Scientist: An arginine on a strand of our target, a flavodoxin family protein from Pseudomonadota, pairs with two aspartates of this nanobody. Here are the sequences, numbered sequentially along each chain.

Target: MANPLHPGPTKTLLIVYHSMTGGTRQMAEAAAHGAAAEPAIRVRLLPAPAAQATDLLDADGYLFGTPENLAAMAGLMKDFFDRTYYPALDQINGRPYATLICAGSDGHNAARQVERIATGWRLKAVADPLIVCTHAQTLETILAPKVIGKD

Starting binder: EVQLVESGGGLVQAGDSLRLSCTASGRDSSFLAMAWFRQAPGKEREFVSVIGRLNGRTDYADSVRGRFSISADSAKNTVYLQMNSLKPEDTAVYYCAVSWDWYPLGLTKPSEYDHWGQGTQVTVSS

A model of the two together, with the target as the first chain:
């Protein structure tokens, strides 16, 4: 029996992600960390292969995170949508969502693909997709010979 | 698939200390909570301690508060339980568990955990 002075969380945020090199995981974890500060929010952070339609039905809002690979969302993220689309259809209308994209140079096509699926679910976008482009040159580890010199 | 491996159990005398460790491995092992539970013979599995992987927050069962300390090494996906001032009542199989949930006022029930280790026996002689 639950403690009567413990009302429990009023809302659940589901974060579903796939990450190849860790960038999308970092974005998803940062979102989870920020949301975990809210006392009324249960945060559920799931890798895409582990997420099921019941997770969508049980949540009140969503973050979908994927890298852009070959101008598209990652295959395992697409698999999540393929497995869950029809079981959740017509049962999650109007729920809020946002998208997290980790891309090397663009990311807009992966974001559009997620948007088309979410539109089919009749979800409500509550923010523009967050697209973070990670470039090798930002690390400068390959092209930082000035620090080491020409030795 | 996620795998949890506990170690550090054994037979000790009342008043002694033990340190348990548990390492999570496998694909998608980014959990939000890591915890210890224990089960004495004939009893249900009970909560011992939890730590939030991203925020470092800890909680303890009243029966161990002040004697046990949970910590984590996020880089190694490893959680530790330092057990001091052990009592015969602490005798149990200790289980490591992880959850993809974070919940400010919860995570003390076994049903809230997604993956479990095989357990390590701790026996405290009087």
């Amino acid at each position: 029996m639950a403690n009567p002075l413990h009302p429990g969380p009023t809302k659940t945020l589901l974060i579903v992600y796939h990450s190849m090199t860790g960038g999308t995981r970092q974005m998803a974890e940062a979102a989870a960390h920020g949301a975990a500060a809210e006392p009324a929010i249960r945060v559920r952070l799931l890798p895409a292969p582990a997420a099921q339609a019941t997770d969508l039905l049980d949540a009140d809002g969503y973050l979908f995170g994927t890298p852009e690979n070959l101008a598209a969302m990652a295959g395992l993220m697409k698999d999540f949508f393929d497995r869950t689309y029809y079981p959740a259809l017509d049962q999650i209308n109007g729920r809020p969502y946002a998208t997290l994209i980790c891309a090397g140079s663009d990311g807009h096509n992966a974001a559009r693909q997620v948007e088309r699926i979410a539109t089919g679910w009749r979800l409500k976008a509550v923010a523009d997709p967050l697209i973070v482009c990670t470039h090798a040159q930002t690390l400068e580890t390959i092209l930082a010979p000035k620090v080491i010199g020409k030795d | 698939e996620v795998q949890l491996v506990e170690s550090g159990g054994g037979l000790v005398q009342a008043g002694d200390s033990l340190r348990l460790s548990c390492t999570a491995s496998g694909r998608d092992s980014s959990f939000l909570a890591m915890a210890w539970f224990r089960q004495a013979p004939g009893k249900e599995r009970e909560f011992v301690s939890v730590i939030g992987r991203l925020n470092g927050r800890t909680d303890y069962a009243d029966s161990v508060r002040g004697r046990f300390s949970i910590s984590a090494d996020s880089a190694k996906n490893t959680v530790y339980l330092q057990m001091n001032s052990l009592k015969p009542e602490d005798t149990a199989v200790y289980y490591c568990a992880v959850s993809w949930d974070w919940y400010p006022l919860g995570l003390t029930k076994p049903s809230e955990y997604d993956h479990w280790g095989q357990g390590t026996q701790v026996t405290v002689s009087s």

Colleague: That is target Arg44. Every structure and outcome here comes from computational prediction, without experimental confirmation. Each trial is compared with the template, the best design so far.

Scientist: Binder Leu105, in CDR3, rests against target His6. Say we introduce L105F. Gain, loss, or no real change?

Colleague: A predicted gain, so it enters the template. Phe105 keeps His6 and adds target Asn3, probably because the ring reaches farther.

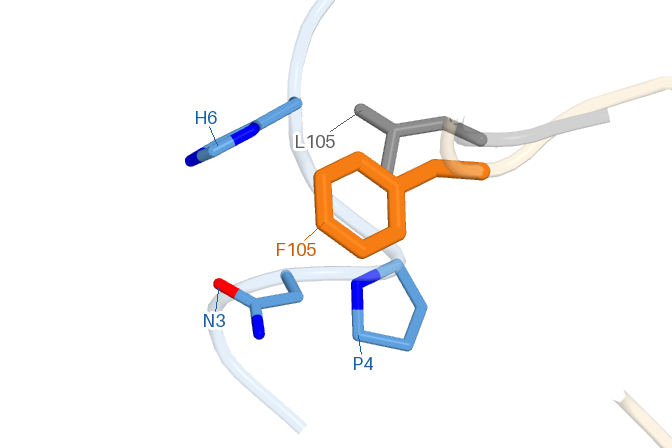
L105F beside target Asn3, Pro4 and His6, with the old side chain gray, the new one orange and target residues blue. Here and below, any dashes link polar atoms that lie close in one sampled model; the text counts only contacts that most of the models share.

Scientist: In CDR3, Trp100 touches target Arg44, Leu46 and Pro47, while Asp101 forms salt bridges with Arg42 and Arg44. Is it true that W100Y/D101S would leave binding unaffected?

Colleague: No, predicted binding rises, and both stay. Tyr100 retains Leu46, Pro47 and a backbone hydrogen bond to target Leu45. Ser101 hydrogen-bonds to both arginines, so charge seems dispensable there, though neither substitution can be credited alone.

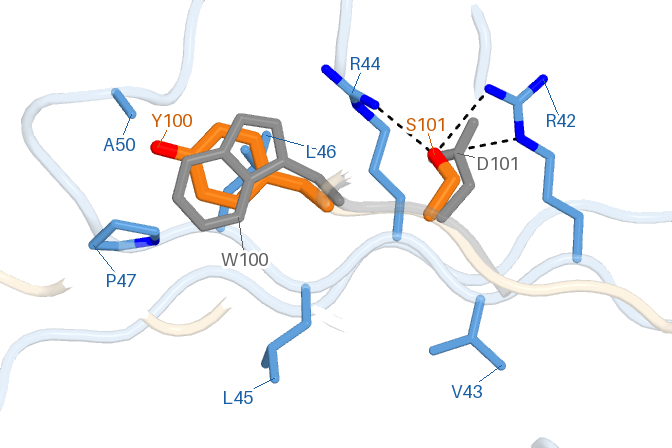
W100Y/D101S along target Arg42 to Pro47.

Scientist: CDR3's Pro104 sits against target Pro39. Would you expect P104I to loosen the hold?

Colleague: No, the predicted hold tightens, and we keep it. Ile104 still meets Pro39, while binder Tyr103 gains a hydrogen bond to target Gly8's backbone. Removing proline's constraint may let the loop settle better.

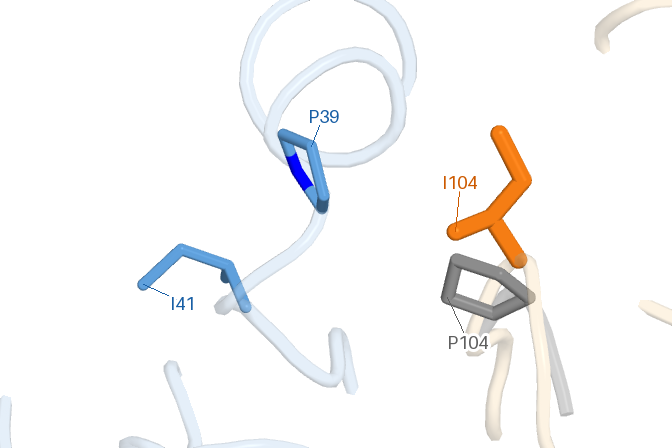
P104I near target Pro39 and Ile41.

Scientist: Binder Ser101 hydrogen-bonds to those two arginines. Say we make S101W. Which way does binding go?

Colleague: A large predicted loss. Trp101 touches target Thr12, Arg42, Val43 and Arg44 but gives up serine's hydrogen bonds. Bulk seems a poor replacement for polar contacts here.

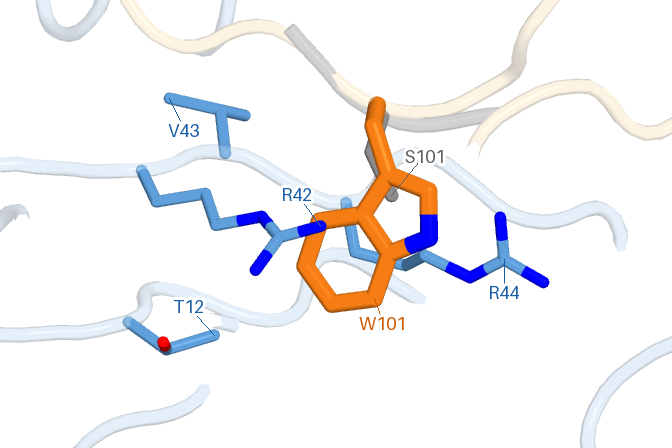
S101W with target Thr12, Arg42, Val43 and Arg44.

Scientist: Leu32, in CDR1, lies against target Val43 and Leu45. Would L32Q leave binding unaffected?

Colleague: No, predicted binding drops. Gln32 keeps only Leu45, and its polar amide probably suits this greasy patch less well.

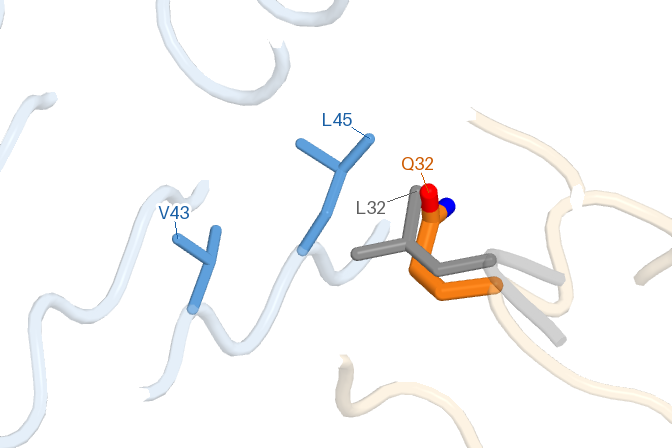
L32Q facing target Val43 and Leu45.

Scientist: Binder Leu32 covers that patch, Ser101 bonds to the arginines and Ile104 touches Pro39. Would L32Y/S101L/I104L loosen the hold?

Colleague: Yes, the predicted hold loosens sharply. No reliable binding arrangement emerges, so the new contacts are unknown. Leucine cannot make serine's side-chain hydrogen bonds and tyrosine might crowd the patch, but their effects are inseparable.

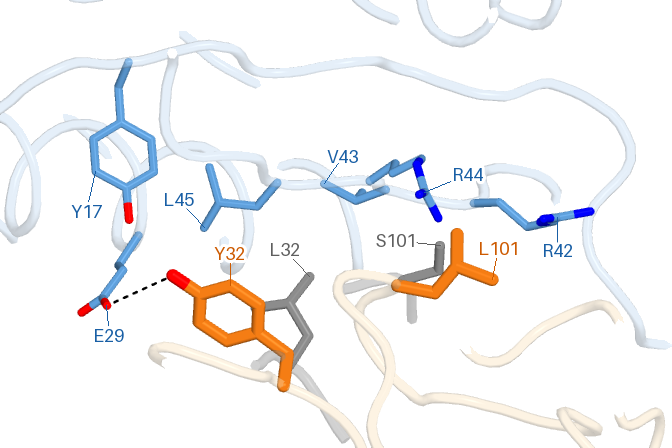
S101L and L32Y, with target residues including Arg42, Val43, Arg44 and Leu45.

Scientist: Asp114, in CDR3, forms a salt bridge with target Arg44. Say we introduce D114N. Gain, loss, or neither?

Colleague: A predicted loss. Asn114 makes no lasting target contact, and a new bridge from binder Glu112 to target Arg42 doesn't compensate. Asparagine is nearly the same size, so the charge probably matters.

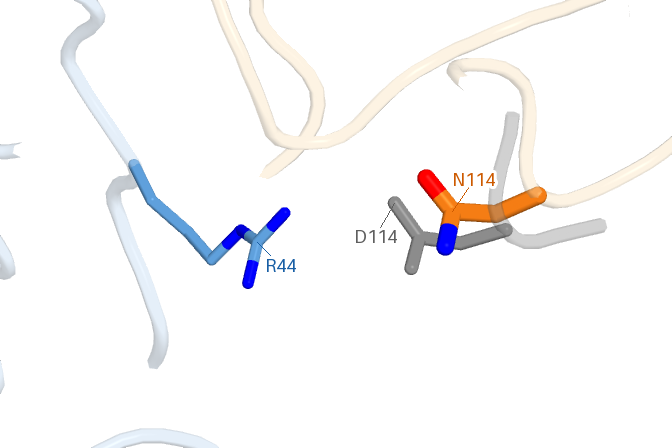
D114N beside target Arg44.

Scientist: CDR1's Asp28 touches target Pro47. Is it true that D28Y would make no difference?

Colleague: No, predicted binding rises, and the template takes it. Tyr28 spans target Pro47 and Pro49, whose nonpolar rings likely suit an aromatic better than a carboxylate. The Glu112 bridge to Arg42 also appears.

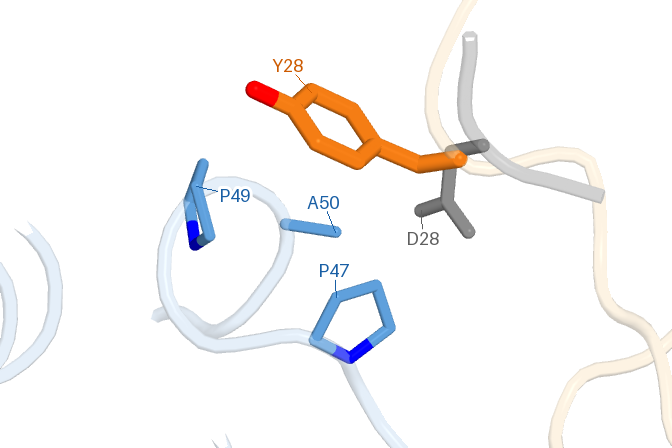
D28Y near target Pro47, Pro49 and Ala50.

Scientist: Binder Tyr28 covers those prolines, CDR3's Ser99 grazes Arg44, and Asp114 pairs with it. Would Y28F/S99R/D114Y weaken the hold?

Colleague: Yes, greatly, in a prediction that leaves the binder's placement uncertain. Removing an acid and adding a positive charge near Arg44 could cause repulsion, but no single substitution can be blamed.

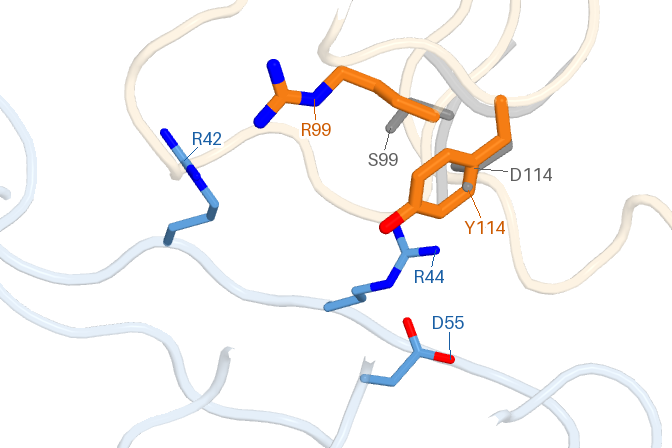
D114Y and S99R, with the variant overlaid on the earlier design's pose, and target Arg42, Arg44 and Asp55.

Scientist: Met34, in CDR1, has no stable contact with the target. Say we make M34L. What happens?

Colleague: No real change is predicted, so the template stands. Leu34 also stays clear of the target, which probably explains it.

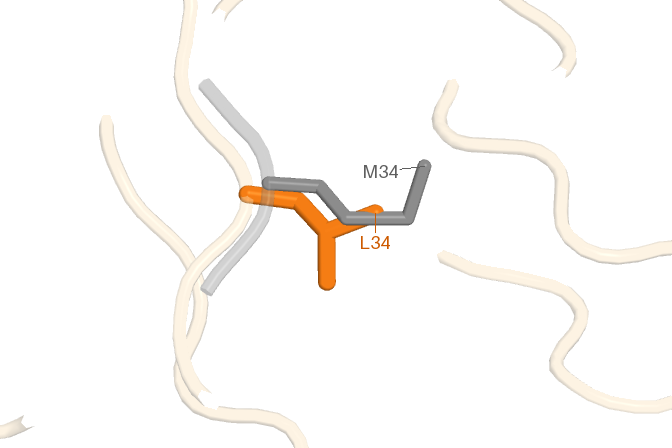
M34L, with no target residue close enough to draw.

Scientist: CDR2's Arg53 forms a salt bridge with Glu29 on the target's helix. Would binding be unaffected by R53G?

Colleague: No, predicted binding falls. Glycine has no side chain to reach Glu29, and may also make the loop floppier.

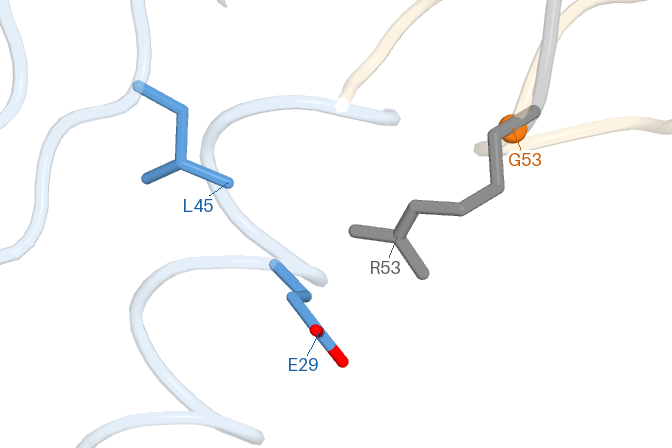
R53G with target Glu29 and Leu45.

Scientist: Back to binder Tyr28, on Pro47 and Pro49. Would you expect Y28L to loosen the hold?

Colleague: No, the predicted hold is about the same, and tyrosine stays. Leu28 covers both prolines plus target Ala50, suggesting that nonpolar reach matters more than aromaticity.

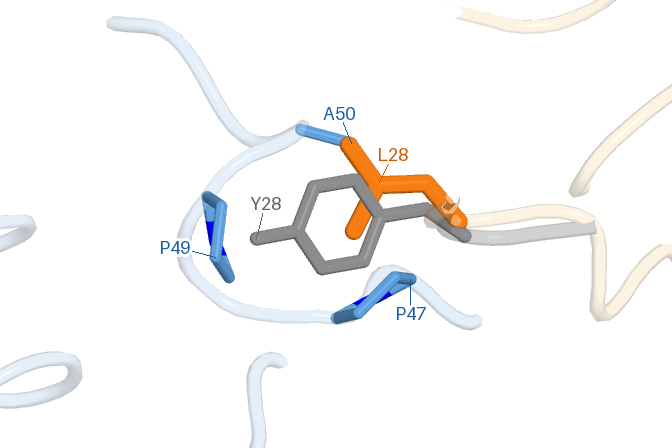
Y28L against target Pro47, Pro49 and Ala50.

Scientist: CDR2's Asn55 makes no steady contact. Binder Tyr103 hydrogen-bonds to the backbone of target Gly8 and Pro39, and touches Pro9, Ile41 and Arg42. Say we introduce N55L/Y103S. Gain or loss?

Colleague: No real predicted change, so neither is adopted here. Ser103 keeps only Arg42, while Leu55 meets target His33 and Ala36. The effects may cancel, or tyrosine may contribute less than its contacts suggest.

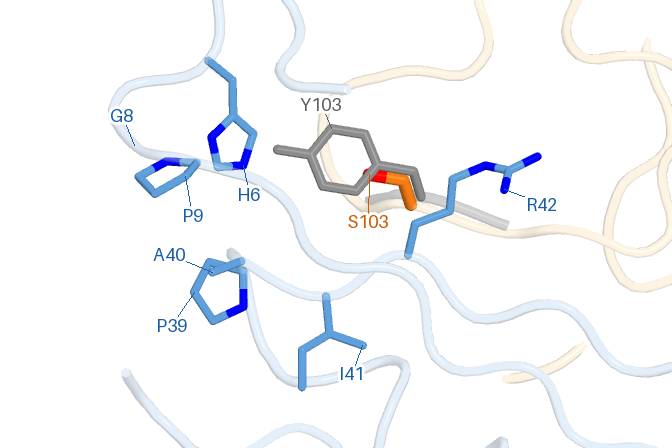
Y103S with target residues including Gly8, Pro9, Pro39 and Arg42.

Scientist: Binder Tyr103 still has those contacts, while CDR2's Gly52 and CDR3's Leu107 have no steady ones. Would G52N/Y103S/L107M leave binding unaffected?

Colleague: No, predicted binding rises, and all three join the template. Asn52 just brushes target Ala36, Ser103 touches Arg42, and Met107 makes no lasting contact. Binder Leu54 and Asn55 pick up target Glu29 and His33, respectively. CDR2 may sit better, but the contacts don't clearly explain the gain.

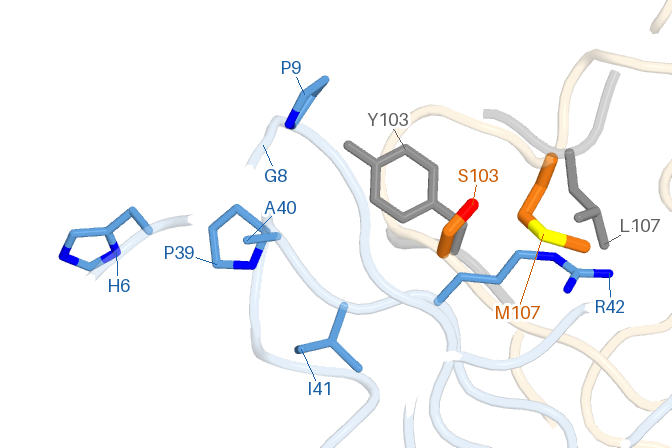
Y103S and L107M, with target residues including His6, Pro9, Pro39 and Arg42.

Scientist: Binder Ser101 bonds to both arginines, and Ile104 now touches target Ala37 and Pro39. Would S101D/I104P loosen the hold?

Colleague: Yes, the predicted loss is large. Yet Asp101 regains both salt bridges, and Pro104 contacts target Pro39 through Arg42 while leaving Ala37. Proline may constrain the loop unfavorably, consistent with the earlier P104I result, though this trial cannot separate the two.

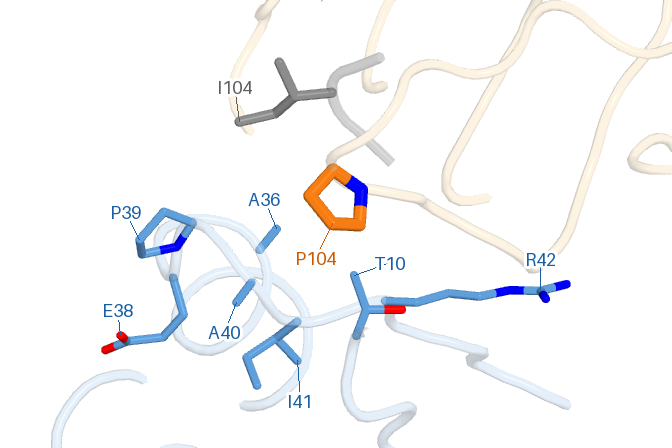
I104P near target Ala36, Pro39, Ala40, Ile41 and Arg42.

Scientist: Binder Tyr28 now lies across target Pro47, Pro49 and Ala50. Say we make Y28V. Gain, loss, or no real change?

Colleague: A predicted loss. Val28 has no persistent target contact. Short, branched valine probably cannot reach what tyrosine and leucine cover.

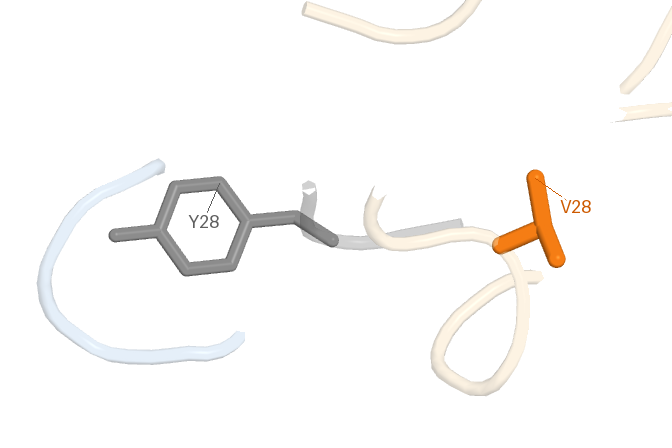
Y28V, with the old binder overlaid on the new pose and no target residue close enough to draw.

Scientist: Which design comes out best?

Colleague: The one carrying D28Y/G52N/W100Y/D101S/Y103S/P104I/L105F/L107M. Its modelled interface is confident, and its predicted binding is far better than at the start.

Final binder: EVQLVESGGGLVQAGDSLRLSCTASGRYSSFLAMAWFRQAPGKEREFVSVINRLNGRTDYADSVRGRFSISADSAKNTVYLQMNSLKPEDTAVYYCAVSYSWSIFGMTKPSEYDHWGQGTQVTVSS

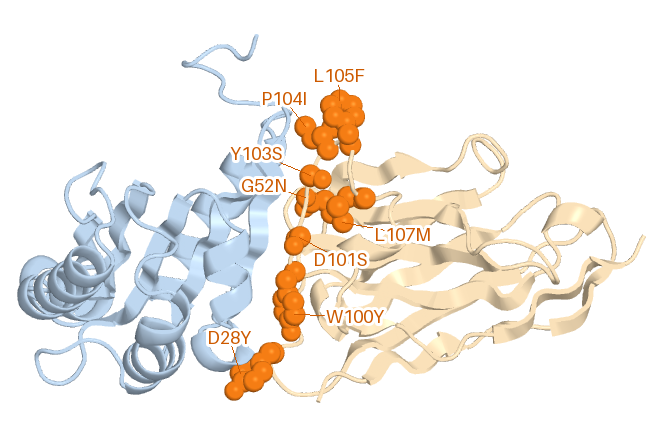
The final complex, with the target pale blue, the binder pale orange and side chains that differ from the start as orange spheres.

Scientist: So what does this target want from a binder?

Colleague: The predictions favor a CDR3 lying along the target's strand, with binder Tyr100 and Trp102 making backbone hydrogen bonds to Leu45 and Val43. Target Arg42 and Arg44 suit a small hydrogen-bonding residue at binder position 101 and an acid at 114, with Glu112 adding a bridge.

Around that core, they favor nonpolar side chains: tyrosine or leucine at binder position 28 for the target's prolines, leucine at 32 for Val43 and Leu45, and isoleucine at 104 for Ala37 and Pro39. Binder Leu54 rests on the helix. Arg53 and Phe105 are also favored, although neither shows a steady contact in the final model.

They disfavor bulk at binder position 101, glutamine at 32, valine at 28, glycine at 53, proline at 104 and losing the charge at 114.